Student: The target is a Burkholderiaceae DNA-directed RNA polymerase subunit alpha C-terminal domain-containing protein: MRIVIETTGELADLARARNAIDAMLAPRAVRVESPESIKARGVSTLALSPRTFNLLAQSEVLSVADLCRRTRADLLRIPNFGRGALNEVTAALAARGLCLASGTGGRDE

The starting nanobody, numbered sequentially, is: QVQLQESGGGLVQAGGSLRLSCAASGNIGSRDIMGWYRQAPGKEREFVASIFRDGRTTYADSVKGRFTISRDNAKNTVYLQMNSLKPEDTAVYYCAVLRLYRDPDTPGTFYWGQGTQVTVSS

A model of the two together, with the target as the first chain:
């Protein structure tokens, strides 16, 4: 069995990797995962309420990568998706070192 | 209640193709999203593709352009055509139905198949 780290895991340069190793020496190990690995997962793996998950799924947001491509404004256009759901999404992404897309215009910048 | 049975997995050389099928028993409604997920050893389950009853599709970036999801509503069957296979596509592939309810506060339900192994040799 491999050690599974449940608290936080960020892809980081060597300095962040050292800090993650120090956290692994604590009572509970920390998993270090790449942003690409996390983005490949379904949004069901994020710590979201059933309501927030259902709203995302109805709007074709089924992967973490798709979620990261949406802006705050995009999410608030989802029917019944309010600031509470937005706060959940923001917190769940931040816990994985991720965030929503910035800006609004949909430019490929 | 939905039961799912996958088929079509196997061993194939890189560059090859496979077609997965998943038959669903029971009623599949308009709020049910059919799809494919995969899990390689030592990794978390990944999203691969999904298809809505109206035919809209969504793909993971890693498979876009190589995999095609389709469904036959009369047979309650979803298919995954996998072309240009790579060793990193090696995984157990799971068919899934995500049942959503009109009331968004009602938890959606995932129904999973048992999985079919796809192995892509280099």
């Amino acid at each position: 069995m491999r050690i599974v780290i449940e608290t936080t895991g960020e892809l980081a340069d060597l300095a962040r990797a050292r800090n993650a190793i120090d956290a692994m020496l604590a009572p509970r190990a920390v998993r270090v995962e790449s942003p690409e690995s996390i983005k490949a997962r379904g949004v069901s793996t994020l710590a979201l309420s059933p309501r927030t998950f259902n709203l995302l799924a109805q709007s074709e947001v089924l992967s973490v990568a798709d979620l990261c491509r949406r802006t705050r404004a995009d999410l608030l256009r989802i029917p019944n998706f309010g600031r509470g759901a937005l706060n959940e999404v923001t917190a769940a992404l931040a816990a994985r070192g991720l965030c929503l897309a910035s800006g609004t215009g949909g430019r490929d910048e | 209640q939905v039961q799912l049975q996958e088929s079509g997995g196997g061993l194939v050389q890189a560059g090859g193709s496979l077609r997965l099928s998943c038959a669903a028993s029971g009623n599949i409604g308009s709020r049910d999203i059919m799809g494919w997920y995969r899990q390689a050893p030592g990794k978390e389950r990944e999203f691969v593709a999904s298809i809505f009853r109206d035919g809209r599709t969504t793909y993971a970036d890693s498979v876009k352009g190589r995999f095609t999801i389709s469904r036959d509503n009369a047979k309650n069957t979803v298919y995954l055509q996998m072309n240009s296979l790579k060793p990193e596509d090696t995984a157990v592939y799971y068919c899934a139905v995500l049942r959503l309810y009109r009331d968004p506060d009602t938890p959606g339900t995932f129904y999973w198949g048992q999985g079919t192994q796809v192995t892509v040799s280099s």

Tutor: All structures and outcomes here come from prediction, with nothing measured.

Student: What does L to F at position 100, in the binder's CDR3, do?

Tutor: It comes out far behind in the prediction. L100 rests against the target's helical residues N54, A57 and Q58, whereas the variant has no reliable placement. The ring may be too bulky for that surface.

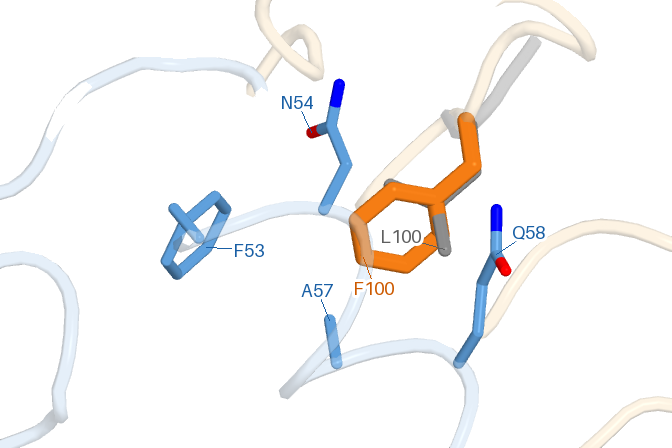
L to F at position 100, overlaid on the parent's pose, with the old side chain gray, the new orange, and target F53, N54, A57 and Q58 blue. Each close-up shows one of several predicted models, with close polar atoms joined by dashes; the description keeps to bonds found in a majority of the models.

Student: And R to Q at position 56, in CDR2?

Tutor: That is predicted to be tolerated, without a gain, so the parent stays. Arginine's salt bridge to target E60 becomes a hydrogen bond, and the packing persists. Elsewhere, binder F52 meets target L62, while binder D54 nears the like-charged E60. A neutral polar partner seems sufficient here.

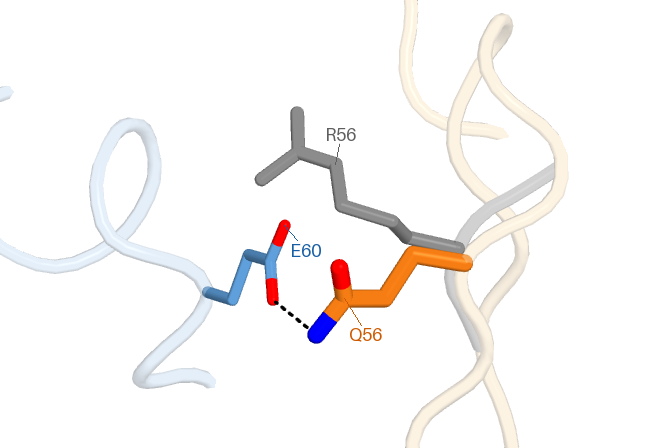
R to Q at position 56, beside target E60.

Student: What about F to L at position 52, also in CDR2?

Tutor: The mutation is predicted to be very damaging. F52 lies against target E60, and with leucine the binding arrangement becomes uncertain. Perhaps a smaller, branched side chain cannot replace the ring's flat face.

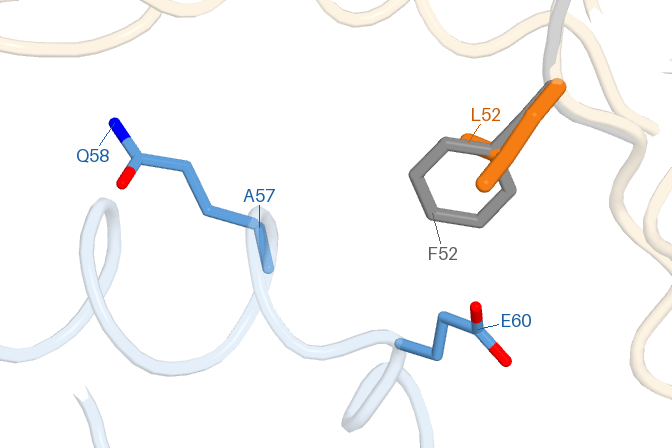
F to L at position 52, overlaid near target A57, Q58 and E60.

Student: Suppose CDR3 takes L to F at position 98 and F to T at position 110.

Tutor: The prediction puts this pair far behind. Both original residues touch target F53, and F110 also reaches target S44. No convincing complex forms in the model, though this variant cannot separate the two mutations' effects.

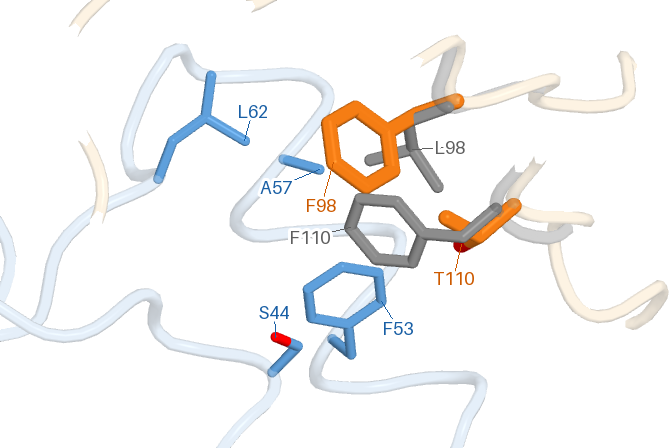
L to F at position 98 and F to T at position 110, overlaid near target S44, F53, A57 and L62.

Student: How does Y to R at position 101, in CDR3, fare?

Tutor: It is predicted to be severely damaging. Tyrosine only grazes target Q58, and arginine makes no lasting contact, so the contacts do not explain the loss.

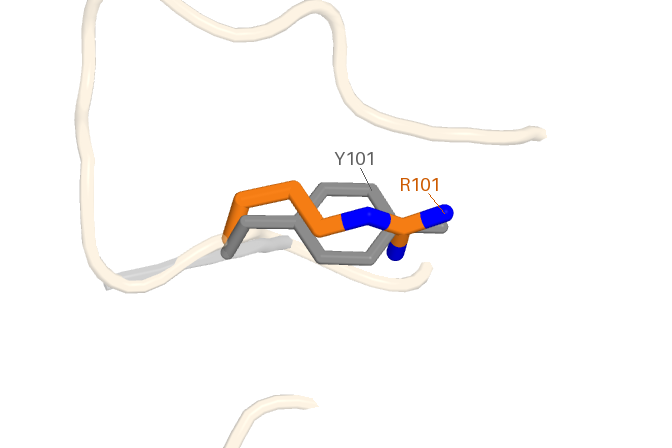
Y to R at position 101, with no target residue near enough to draw.

Student: And T to I at position 106, in the same loop?

Tutor: This variant comes out ahead in the prediction and becomes the parent. Either residue hydrogen-bonds to target N54 through its backbone, which leaves the benefit of the more hydrophobic side chain unexplained.

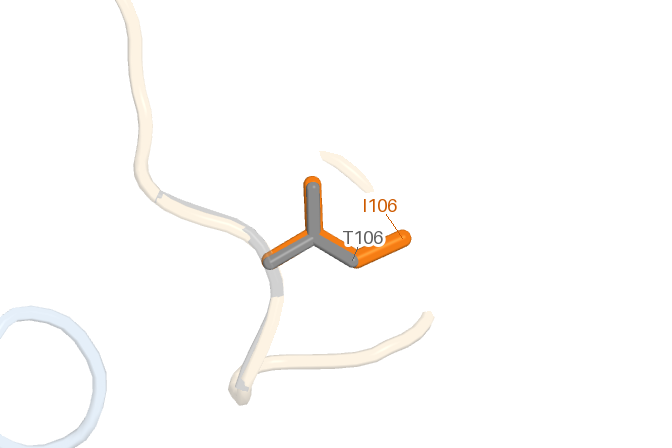
T to I at position 106, with no target residue in drawing range.

Student: What about S to T at position 50, in CDR2, with P to V at position 107, in CDR3?

Tutor: Together they are predicted to be highly damaging. Binder S50 brushes target L62, and binder P107 sits against target P50; the variant cannot be placed with confidence. Added bulk or a loosened loop could be responsible.

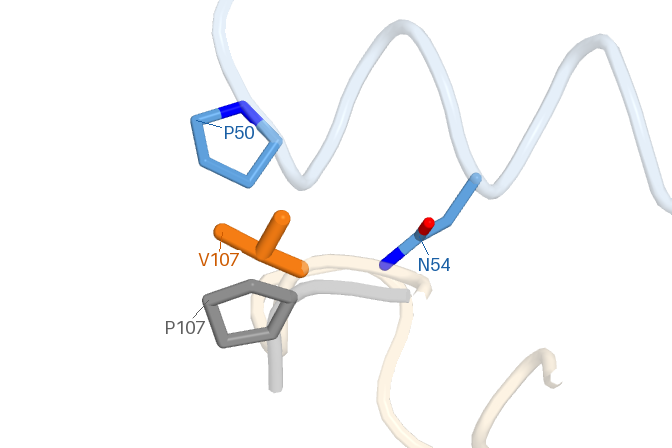
P to V at position 107, overlaid near target P50 and N54.

Student: Within CDR3, what of P to S at position 104 plus P to E at position 107?

Tutor: They fall far behind in the prediction. The prolines contact target R51 and P50 respectively, and the backbone of P104 bonds to target N54. The variant has no dependable pose. Two polar replacements may sacrifice both packing and loop stiffness, but neither is isolated.

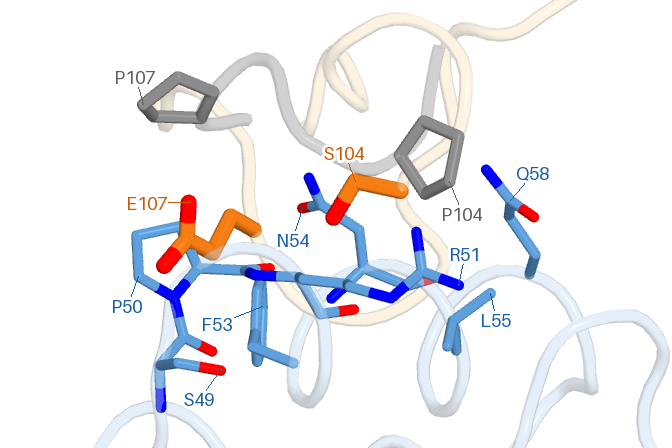
P to S at position 104 and P to E at position 107, overlaid near target P50, R51, N54 and their neighbours.

Student: What happens with G to A at position 108, in CDR3?

Tutor: It comes out about level in the prediction, and glycine stays. The parent's G108 only skims target N54, while alanine leans on target F53. There appears to be room for a methyl group, but little reward.

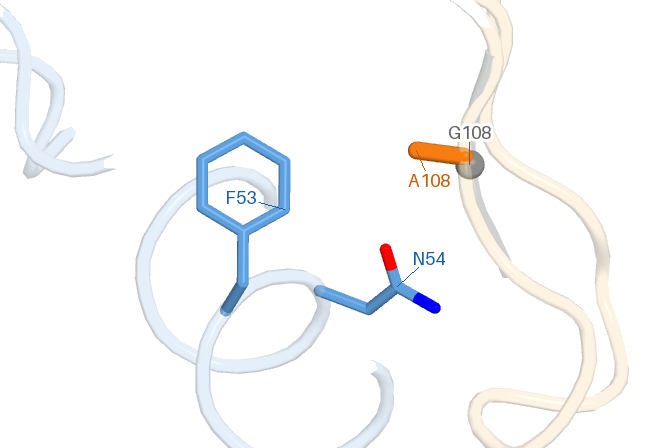
G to A at position 108, beside target F53 and N54.

Student: And T to V at position 58, in CDR2?

Tutor: That is predicted to be advantageous and is carried forward. Threonine scarcely reaches target E60 and D66, whereas valine settles against target E60 and L62. Exchanging a hydroxyl for a methyl preserves the shape and probably suits the leucine and the glutamate's carbon chain.

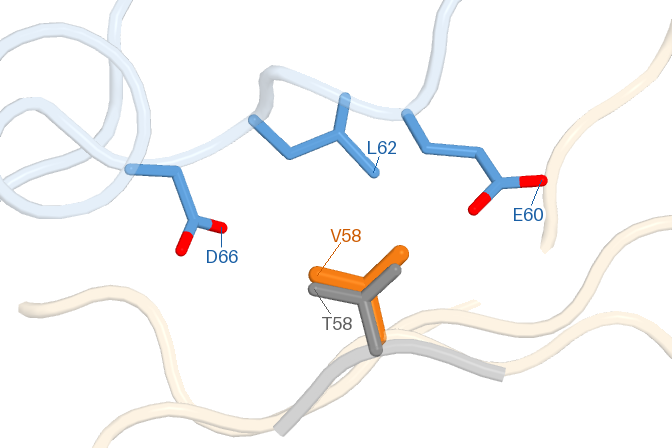
T to V at position 58, beside target E60, L62 and D66.

Student: What does L to F at position 98 do alone?

Tutor: It lands far behind the parent in the prediction. The ring keeps leucine's contact with target F53 and adds target A57, while binder E44 gains a salt bridge to target R41. These additions do not explain the drop, and they show that more contact need not mean a better design.

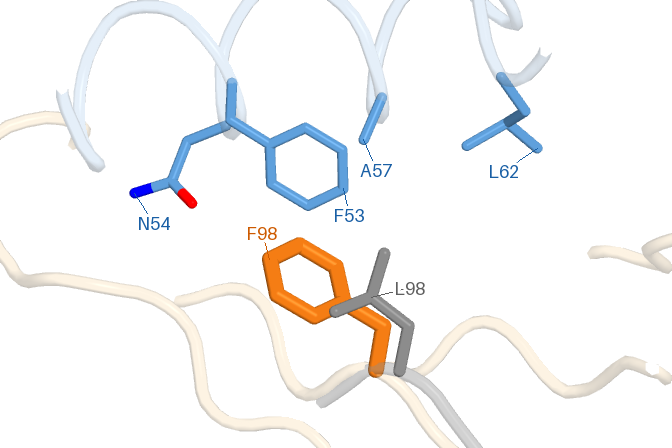
L to F at position 98, beside target F53, N54, A57 and L62.

Student: How about R to E at position 56?

Tutor: Reversing the charge is predicted to be very damaging. The arginine that pairs with target E60 is gone, and no trustworthy pose emerges. Since neutral glutamine is tolerated, repulsion between the glutamates is a likelier cause than the missing salt bridge.

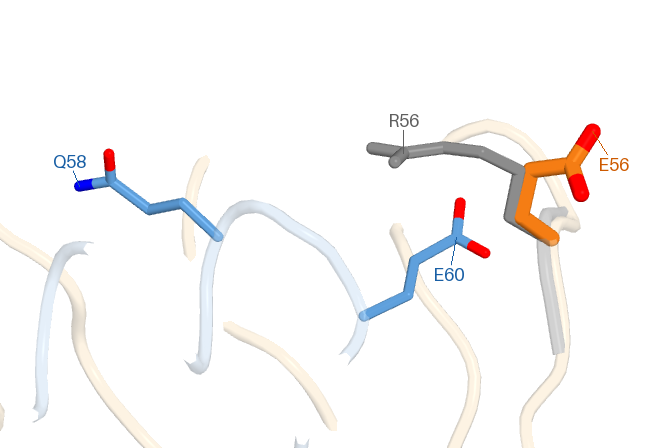
R to E at position 56, overlaid near target Q58 and E60.

Student: And S to L at position 50?

Tutor: In the prediction, it comes out far behind. Serine lightly touches target L62, and leucine leaves the binder's placement unresolved. Despite that hydrophobic neighbour, there may be space for only a small residue.

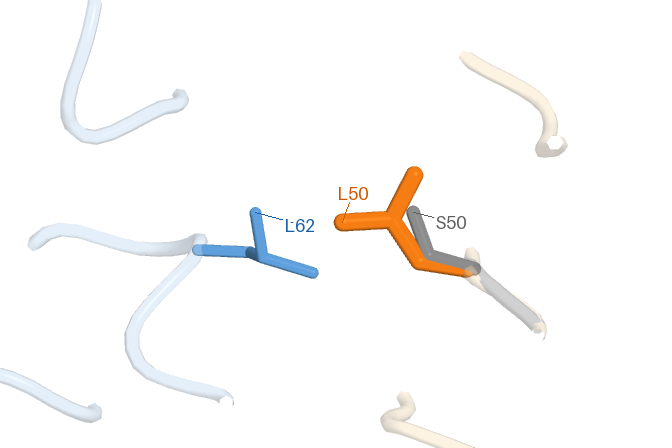
S to L at position 50, overlaid near target L62.

Student: What follows from F to G at position 110?

Tutor: This is predicted to be severely damaging. Glycine removes the ring that covers target S44 and F53, and the modelled complex becomes unreliable. That packing is probably important, although added flexibility could also contribute.

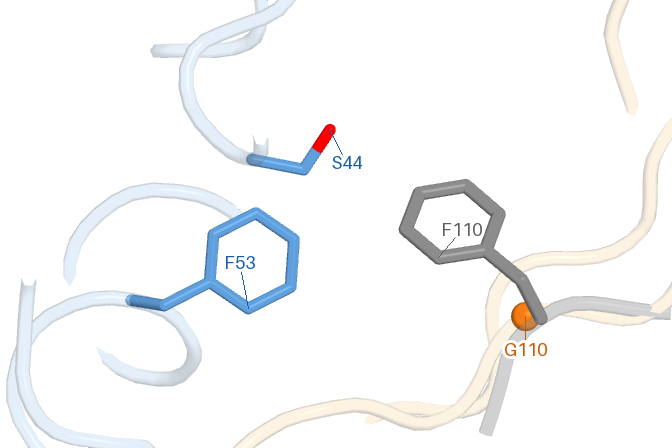
F to G at position 110, overlaid near target S44 and F53.

Student: What about F to Y at position 52 with P to L at position 104?

Tutor: The pair comes out ahead in the prediction, giving a new parent. Y52 keeps the ring's contact with target E60, adds target L62, and hydrogen-bonds to the target backbone at A57 and E60. L104 retains the contact with target R51 and the backbone bond to target N54, and also reaches target L55.

Meanwhile, binder L100 shifts from target N54 to A57, and binder D105 loses its salt bridge with target R51. The new hydroxyl and extra hydrophobic packing may outweigh those losses, but neither mutation can be credited alone.

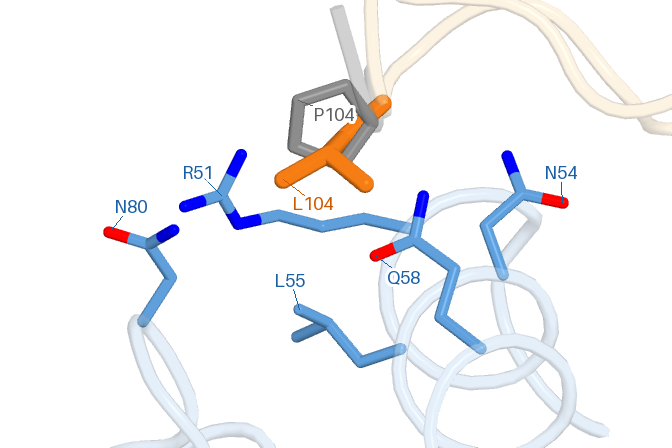
P to L at position 104, beside target R51, N54, L55, Q58 and N80.

Student: And Y to W at position 52?

Tutor: It is predicted to be strongly damaging, so tyrosine stays. Tryptophan lies against target Q58 and E60 but lacks tyrosine's hydrogen bonds to the backbone, and both it and binder V58 lose touch with target L62. Given leucine's result too, the site seems to prefer a single aromatic ring.

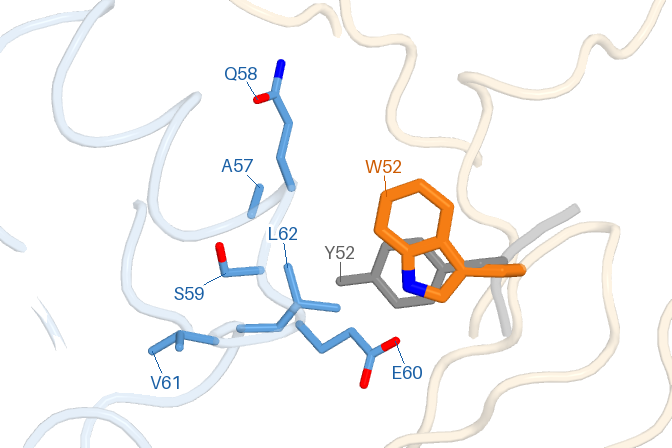
Y to W at position 52, beside target residues A57 through L62.

Student: Which design is best overall?

Tutor: The one carrying F to Y at position 52, T to V at position 58, P to L at position 104 and T to I at position 106. It comes out far ahead of the start in the prediction, with a confidently modelled interface: QVQLQESGGGLVQAGGSLRLSCAASGNIGSRDIMGWYRQAPGKEREFVASIYRDGRTVYADSVKGRFTISRDNAKNTVYLQMNSLKPEDTAVYYCAVLRLYRDLDIPGTFYWGQGTQVTVSS

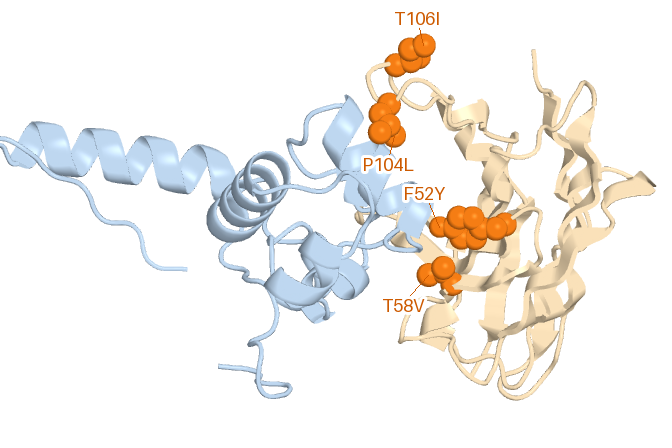
The final complex, target pale blue and binder pale orange, with side chains that differ from the start as orange spheres.

Student: So what does this target want from a binder?

Tutor: Around target E60 and L62, the predictions favor a CDR2 with tyrosine at 52, valine at 58, a small serine at 50, and arginine or glutamine at 56.

Along the target's helical stretch from P50 to Q58, they favor a hydrophobic CDR3, with leucines at 98, 100 and 104, isoleucine at 106 and phenylalanine at 110. Proline at 107 may matter too, though it changes only in pairs. The binder's backbone at 104, 106 and 108 hydrogen-bonds to target N54.

The framework also contributes, untested by mutation: binder F47 bonds to the backbone of target A40 and covers target L62 and S63, while binder D61 forms a salt bridge with target R69.

In the binder, the predictions disfavor phenylalanine at 98 or 100, leucine at 50, leucine or tryptophan at 52, glutamate at 56, arginine at 101, and losing the ring at 110.